Binder design against a GIY-YIG domain-containing protein from Oceanospirillum

Target sequence: MADWFLYVIETDGERLYTGITTDVTRRVAEHESGKGARFMRGRKTYRLRHQQKLGSRSLALKAEYAFKQLPRHRKLYWIGQGHIPFDTDSGKIAQGA

Starting minibinder sequence: EIEELFKKFNLSEEDKLLFFDRIERVYKNKELKEKVKKIAEEMGMSIFKLIAEYIIVPSVDFLVEDYEEWKKKQ

The predicted pose of the binder on its target:
Amino acid sequence: MADWFLYVIETDGERLYTGITTDVTRRVAEHESGKGARFMRGRKTYRLRHQQKLGSRSLALKAEYAFKQLPRHRKLYWIGQGHIPFDTDSGKIAQGA
Amino acid sequence: EIEELFKKFNLSEEDKLLFFDRIERVYKNKELKEKVKKIAEEMGMSIFKLIAEYIIVPSVDFLVEDYEEWKKKQ
């Protein structure tokens, strides 16, 4: 089975989107091409801020949920650290959670 | 209906898994379900179709925020 990654995209210098995928390069290209719902096509810039290999889809789903619950300043903090310490069982963020 | 959506939007195997994960999340959360249902009604489509079309965007929680932002720009 393919490994799952968590990724974070910044759009228009403003919004942080968290997602999971097995192929970050492909998924980012899909975002940049403007594919998706019509109300997303007005955004002009997409910048990959973070990607992190997690492994199983189960862990990735838990990690995605945990990270997106964070307030923006905490998301920026962890992105700035370059590695998010997800617990391998719960997907919760171990440091300062 | 779901099989037809998979063909219509040419969903990859990864996207099919995410589709089911996102459906489960919406239906487990009554508040989220009502918000997504309202959006689907306003756009004239089923919840399933809306989520399939939105699958490329990272999560259904952002769907609500993105729709509201887009609506302001109308």

All structures here are computed, and the effect of each mutation is inferred from the predicted complex rather than measured.

1. If the binder undergoes D15I, its complex with the target is predicted to form less readily. In the parent sequence, D15 on helix 2 makes a salt bridge with target R27. Isoleucine cannot pair with that charge and puts a hydrocarbon beside it, which may explain the loss. The mutant has no reliable placement on the target, so its new contacts are unknown.

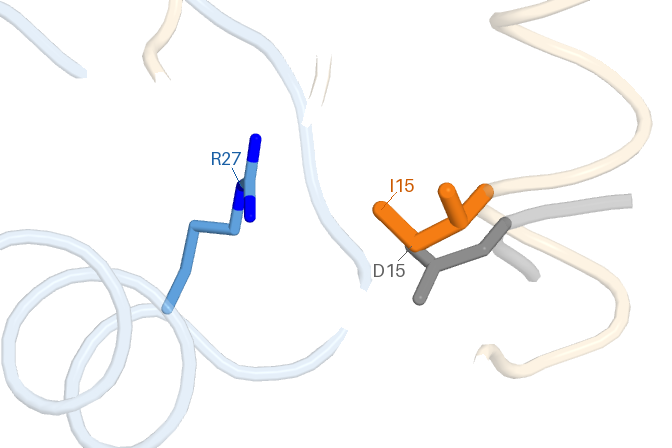
D15I beside target R27, with the old side chain in gray, the new one in orange and the target in blue. Only one of the repeated predictions is pictured each time, with dashes for its possible hydrogen bonds; some don't hold up in repeat predictions, and the text doesn't count them.

2. Carrying L18F, the binder is expected to attach less firmly. L18, a turn further along helix 2, rests against target W4 and I20. Phenylalanine is also hydrophobic, so its larger, rigid ring is the likely problem, although the mutant's position is too uncertain to show a clash.

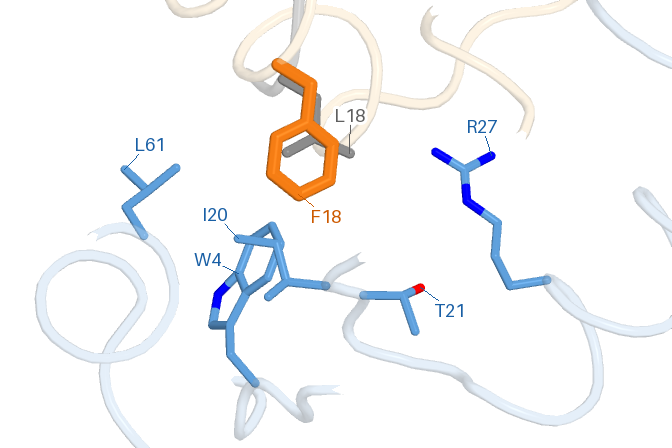
L18F near target W4, I20 and L61.

3. Predicted engagement of the target by the E14K, L50S mutant wanes sharply. Binder E14 lies against target W4, hydrogen-bonds to T21 and T22, and forms salt bridges with R26 and R27, whereas L50 on helix 4 only grazes target F39. No dependable complex emerges. Reversing a charge next to arginines is the likelier cause, but the mutations are not tested separately.

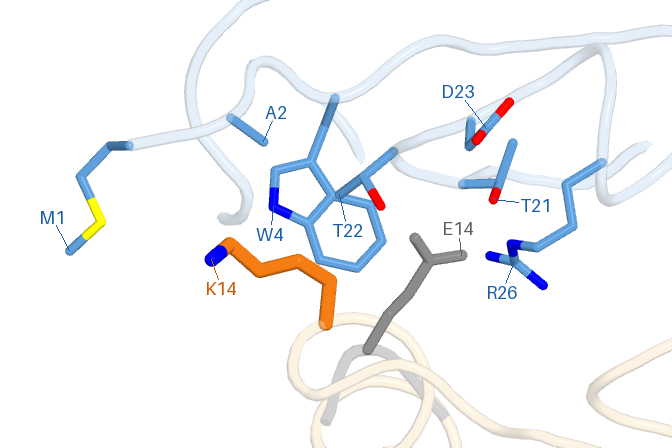
E14K among target W4, T21, T22 and R26.

4. With L17G, L50I and E65A, the modelled complex forms far less readily, and its arrangement is unresolved. Glycine removes the side chain that leans on target R57 and may loosen helix 2. Alanine removes helix 5's salt bridge from position 65 to target R15. L50I looks milder, since that leucine hardly reaches target F39, but the loss cannot be assigned to any one mutation.

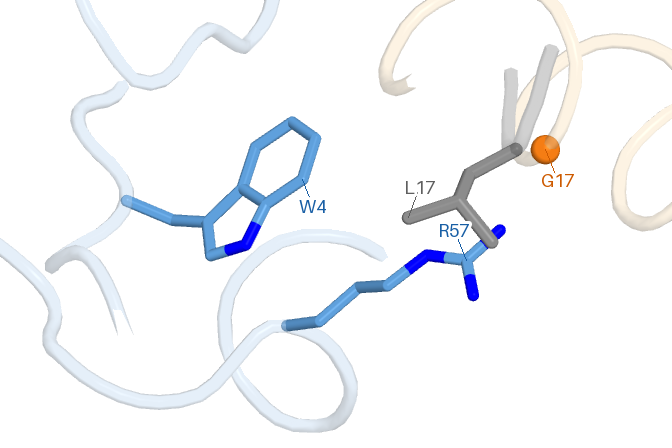
L17G near target W4 and R57.

5. Carrying I56W, the binder is predicted to attach more firmly. I56, in the loop between helices 4 and 5, touches target E30 and K35. Tryptophan keeps the backbone hydrogen bond to target H31, spreads across H31, G34, K35, A37 and M40, and adds a hydrogen bond to the K35 backbone. Target R27 trades its salt bridges with binder E14 and D15 for backbone hydrogen bonds with I55 and V57. The ring's broad coverage probably outweighs the lost charge pairs. This mutant becomes the parent sequence.

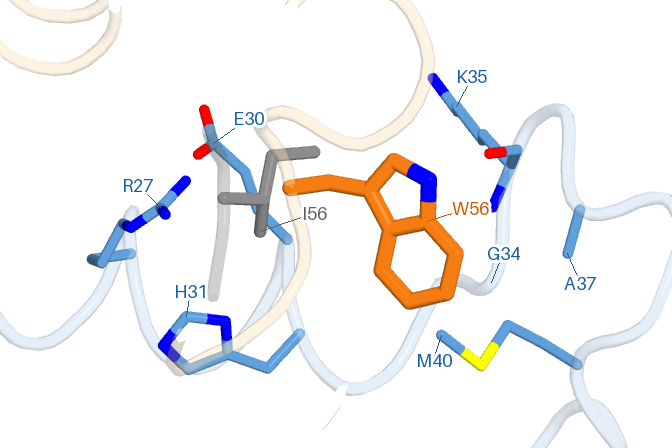
I56W with target E30, H31, G34, K35, A37 and M40.

6. Computed engagement by the E65D mutant intensifies. Aspartate retains the glutamate's salt bridge to target R15 and hydrogen bond to Y17, and now nestles against both residues. Nearby, binder D61 meets target Y17 and binder F62 meets T11. The shorter acid seems to let helix 5 sit closer while preserving its polar contacts. E65D is carried forward.

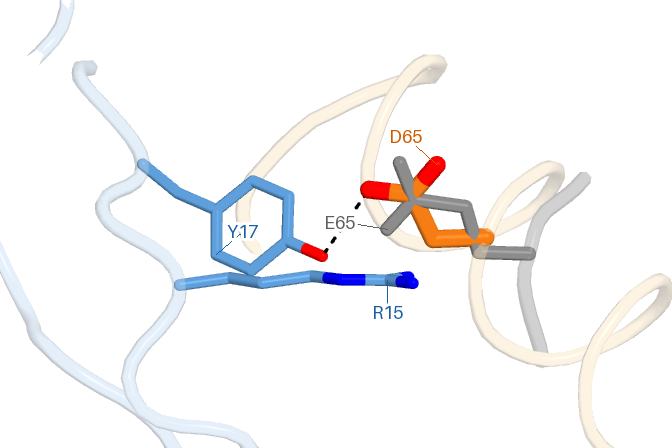
E65D beside target R15 and Y17.

7. If the binder undergoes L17K, the complex is expected to form far less readily. L17 in the parent sequence touches target W4 and R57, while lysine reaches only R57. Losing the aromatic contact and bringing a positive charge toward arginine could both hurt. Binder E14 and D15 regain their salt bridges to target R27, evidently without making up the difference.

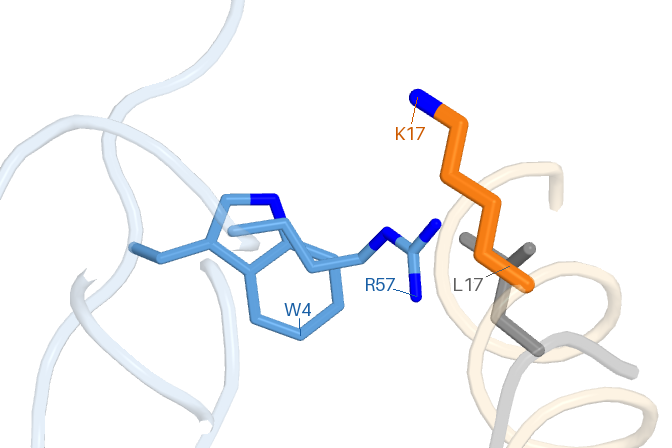
L17K near target W4 and R57.

8. Carrying D65S, the binder attaches much less firmly in the prediction. Serine only brushes target R15 and Y17, giving up aspartate's salt bridge and hydrogen bond. The neighboring contacts of binder D61 and F62 gained with E65D also disappear. This suggests that shortness helps at position 65 only when the acidic group is kept.

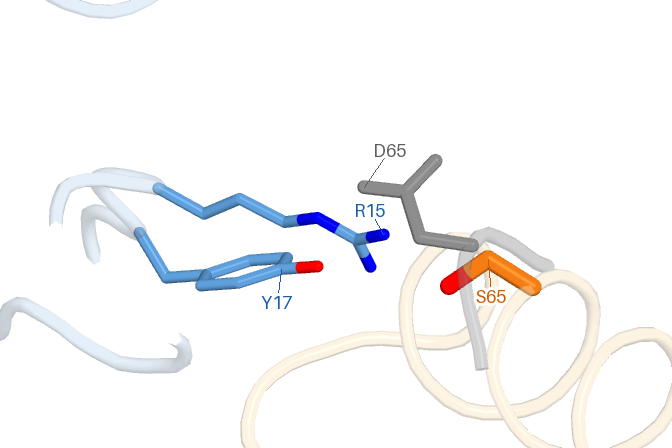
D65S beside target R15 and Y17.

9. Predicted engagement by the S59L, D66L mutant falls steeply. Binder S59, in the loop, lies at the edge of contact with target Y17, T18 and K68. Binder D66 sits against target F39 and M40 and pairs with K44. The mutant finds no convincing placement. Leucine could crowd either site, and at 66 it also removes a salt bridge, but these effects cannot be separated.

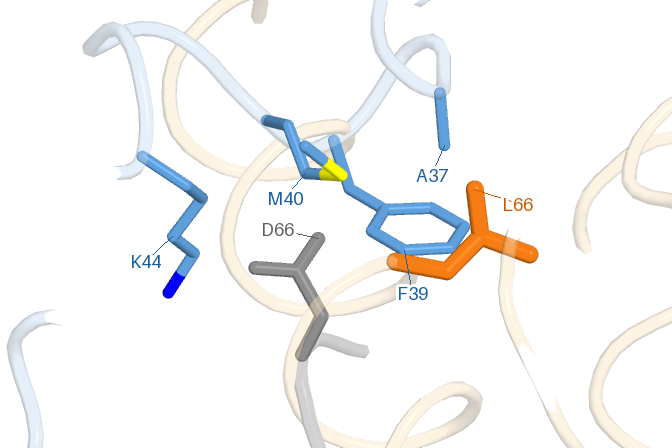
D66L near target F39, M40 and K44, with the mutant laid onto the parent sequence's pose.

10. If the binder undergoes R25Y and D61E, the complex is predicted to form more readily. R25 on helix 2 holds a positive charge near target K68, and tyrosine replaces that repulsion with a contact to target Y65. At position 61, the longer glutamate keeps touching target Y17 and reaches K68 to make a salt bridge. Binder D15 also pairs with target R27 again. Both mutations plausibly suit the surroundings of K68, and both enter the parent sequence.

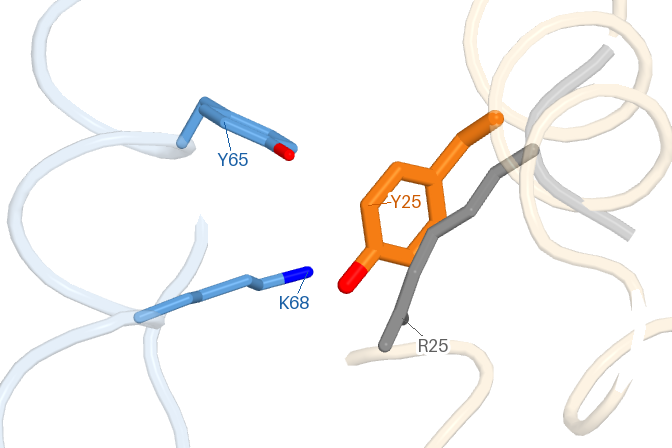
R25Y near target Y65 and K68.

11. Carrying Y25D, the binder is expected to attach less firmly. Aspartate loses tyrosine's contact with target Y65 and finds no lasting partner, despite the nearby target K68. Binder E61 also lies less snugly against that lysine. The ring therefore appears to contribute something of its own, beyond the absence of a positive charge.

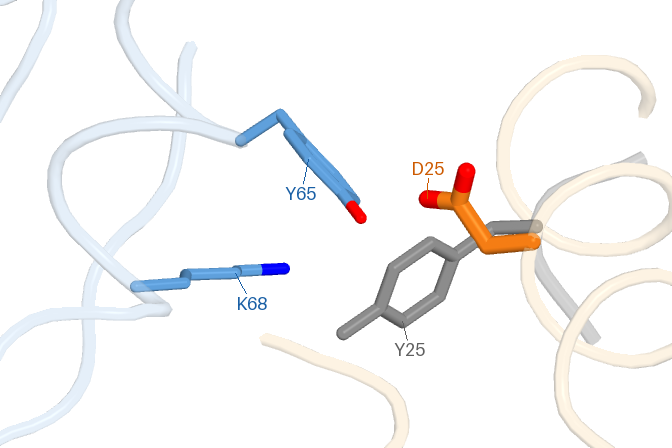
Y25D near target Y65 and K68.

12. Modelled engagement by the R22M, D65R, D66N mutant wanes. M22 removes a positive charge near target R27 but scarcely contacts it. N66 keeps the contact with target M40 and adds a hydrogen bond to K44. R65 still touches target R15, but turns a salt bridge into a repulsion and loses Y17. That reversal is the natural suspect, although the decline is smaller than with D65S alone, so the other mutations may offset it.

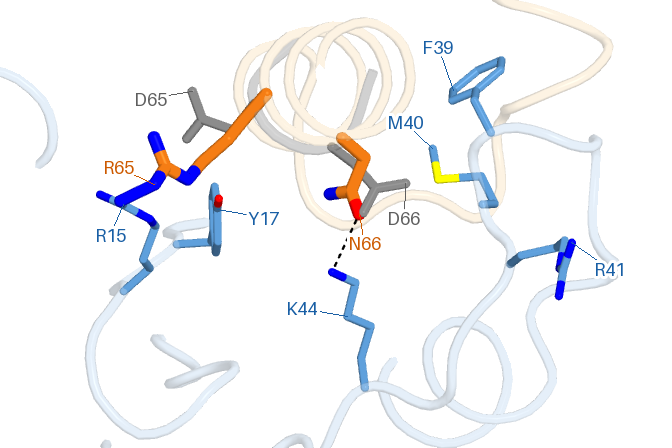
D66N and D65R near target R15, Y17, M40 and K44.

13. With P58H, the complex is predicted to form far less readily. Binder P58 fits against target I9, H31 and Y46, and the histidine mutant has no trustworthy docked structure. Proline offers a compact nonpolar surface and restrains the loop backbone. A larger, polar histidine could spoil both the fit and the loop's shape.

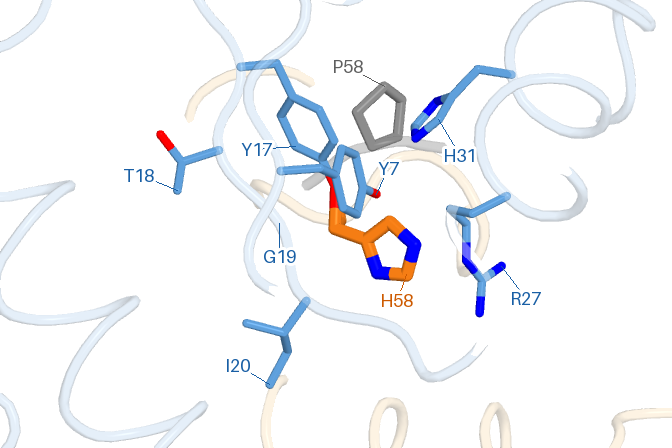
P58H among target Y17, T18, G19 and H31.

14. Carrying E61G, the binder is expected to attach much less firmly, and its placement becomes uncertain. Glycine removes the side chain that lies against target Y17 and forms the salt bridge with K68. It may also fray the start of helix 5. The earlier aspartate lacked this bridge yet gave a well-defined complex, so charge pairing is probably only part of the explanation.

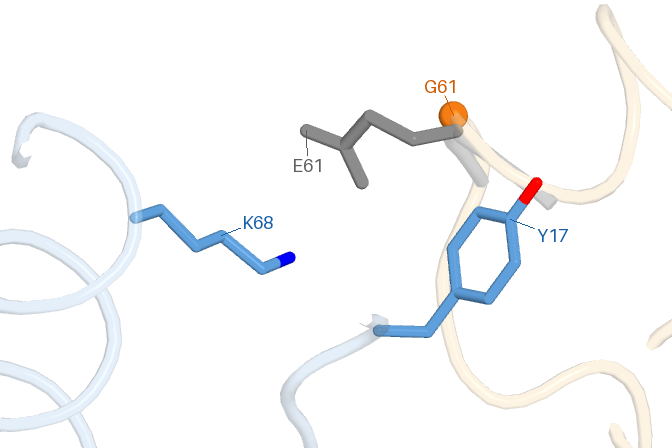
E61G near target Y17 and K68, with the mutant laid onto the parent sequence's pose.

15. Predicted engagement by the L11S, E34K mutant stays about the same. Neither position 11, in a binder loop, nor position 34, on helix 3, holds a persistent target contact before or after. That likely explains why such different chemistry is tolerated. The parent sequence is unchanged.

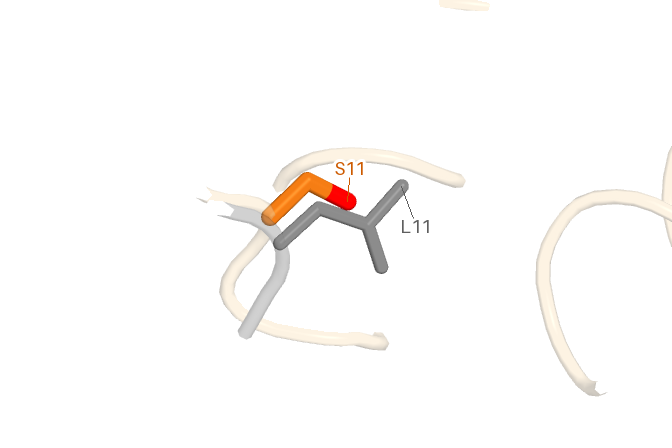
L11S, with no target residue close enough to be drawn.

16. If the binder undergoes Y54L, V57L and D66A, the complex is expected to form more readily. Y54 on helix 4 spans target A37, F39 and M40, while leucine touches just F39. L57 preserves valine's backbone hydrogen bond to target R27 and its contact with M40. D66, by now without its salt bridge, touches target M40, and alanine shifts to F39. Binder W56 also settles against target H31. Nonpolar side chains may fit this hydrophobic patch better, though no single mutation can be credited. All three are kept.

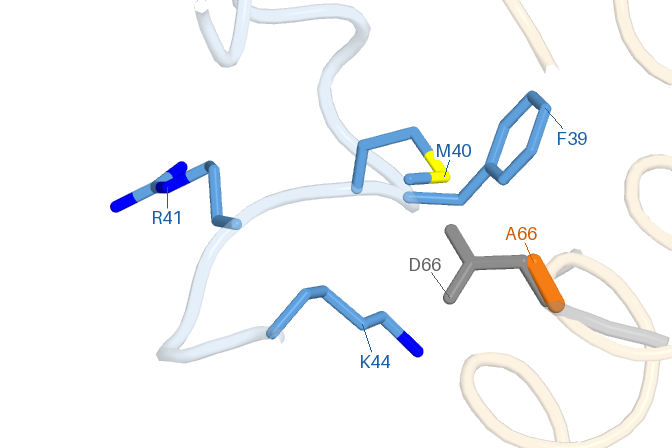
D66A near target F39, M40 and K44.

17. Carrying I55K, F62Y and A66V, the binder is predicted to attach less firmly. K55 keeps the backbone hydrogen bond to target R27 but brings a like charge toward it. Y62 gains a hydrogen bond to target Y46 while losing phenylalanine's contacts with M40 and K44. V66 touches target F39 as alanine does. Binder L54 leaves target F39, and binder D15 loses its salt bridge. These losses may outweigh new contacts from binder L50 and E53, but the responsible mutation is unclear. None is retained.

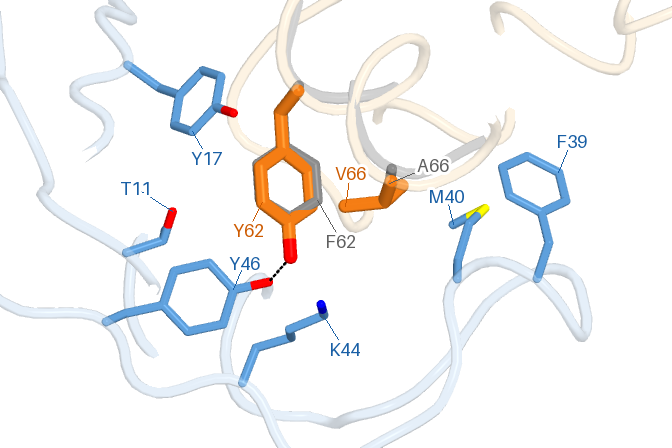
F62Y and A66V among target T11, Y17, F39, M40, K44 and Y46.

The best design is mutant 16, which combines R25Y, Y54L, I56W, V57L, D61E, E65D and D66A. Its interface is confidently modelled, and it is predicted to bind far better than the starting design.

Final sequence: EIEELFKKFNLSEEDKLLFFDRIEYVYKNKELKEKVKKIAEEMGMSIFKLIAELIWLPSVEFLVDAYEEWKKKQ

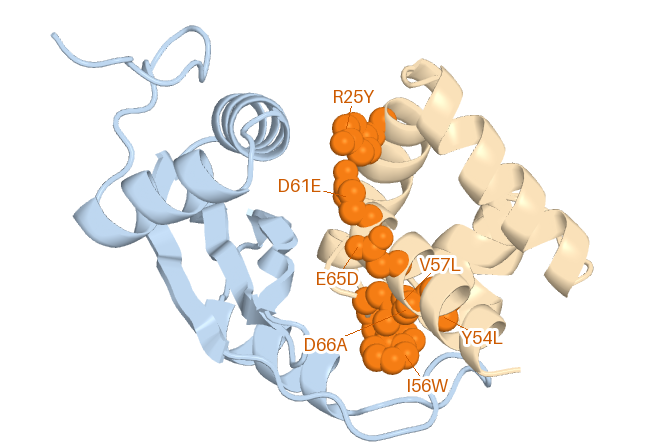
The final complex, with the target in pale blue, the binder in pale orange and side chains that differ from the start as orange spheres.

The predictions favor a binder that meets this target's basic residues with acids and covers the surfaces between them with well-fitted nonpolar groups. On helix 2, that means E14 at target T21, T22 and R26, D15 at R27, and the untested D21 at R57. Leucines at binder positions 17 and 18 suit the region of target W4, I20 and R57, and tyrosine at 25 suits target Y65.

In the binder's loop, the favored residues are a broad tryptophan at 56, over target H31, G34, K35 and M40, and a compact proline at 58. Helix 5 does best with glutamate at 61 for target K68, phenylalanine at 62, and a short acid at 65 for target R15 and Y17. Binder M43, L54, L63, A66, Y67 and W70 surround target F39, though none is tested alone.

The predictions argue against stripping the acids at binder positions 15, 61 and 65, shortening Y25, or putting larger rings at 18 and 58. Positive charges facing the target's arginines are also best avoided, most clearly at 17 and probably at 14 and 65.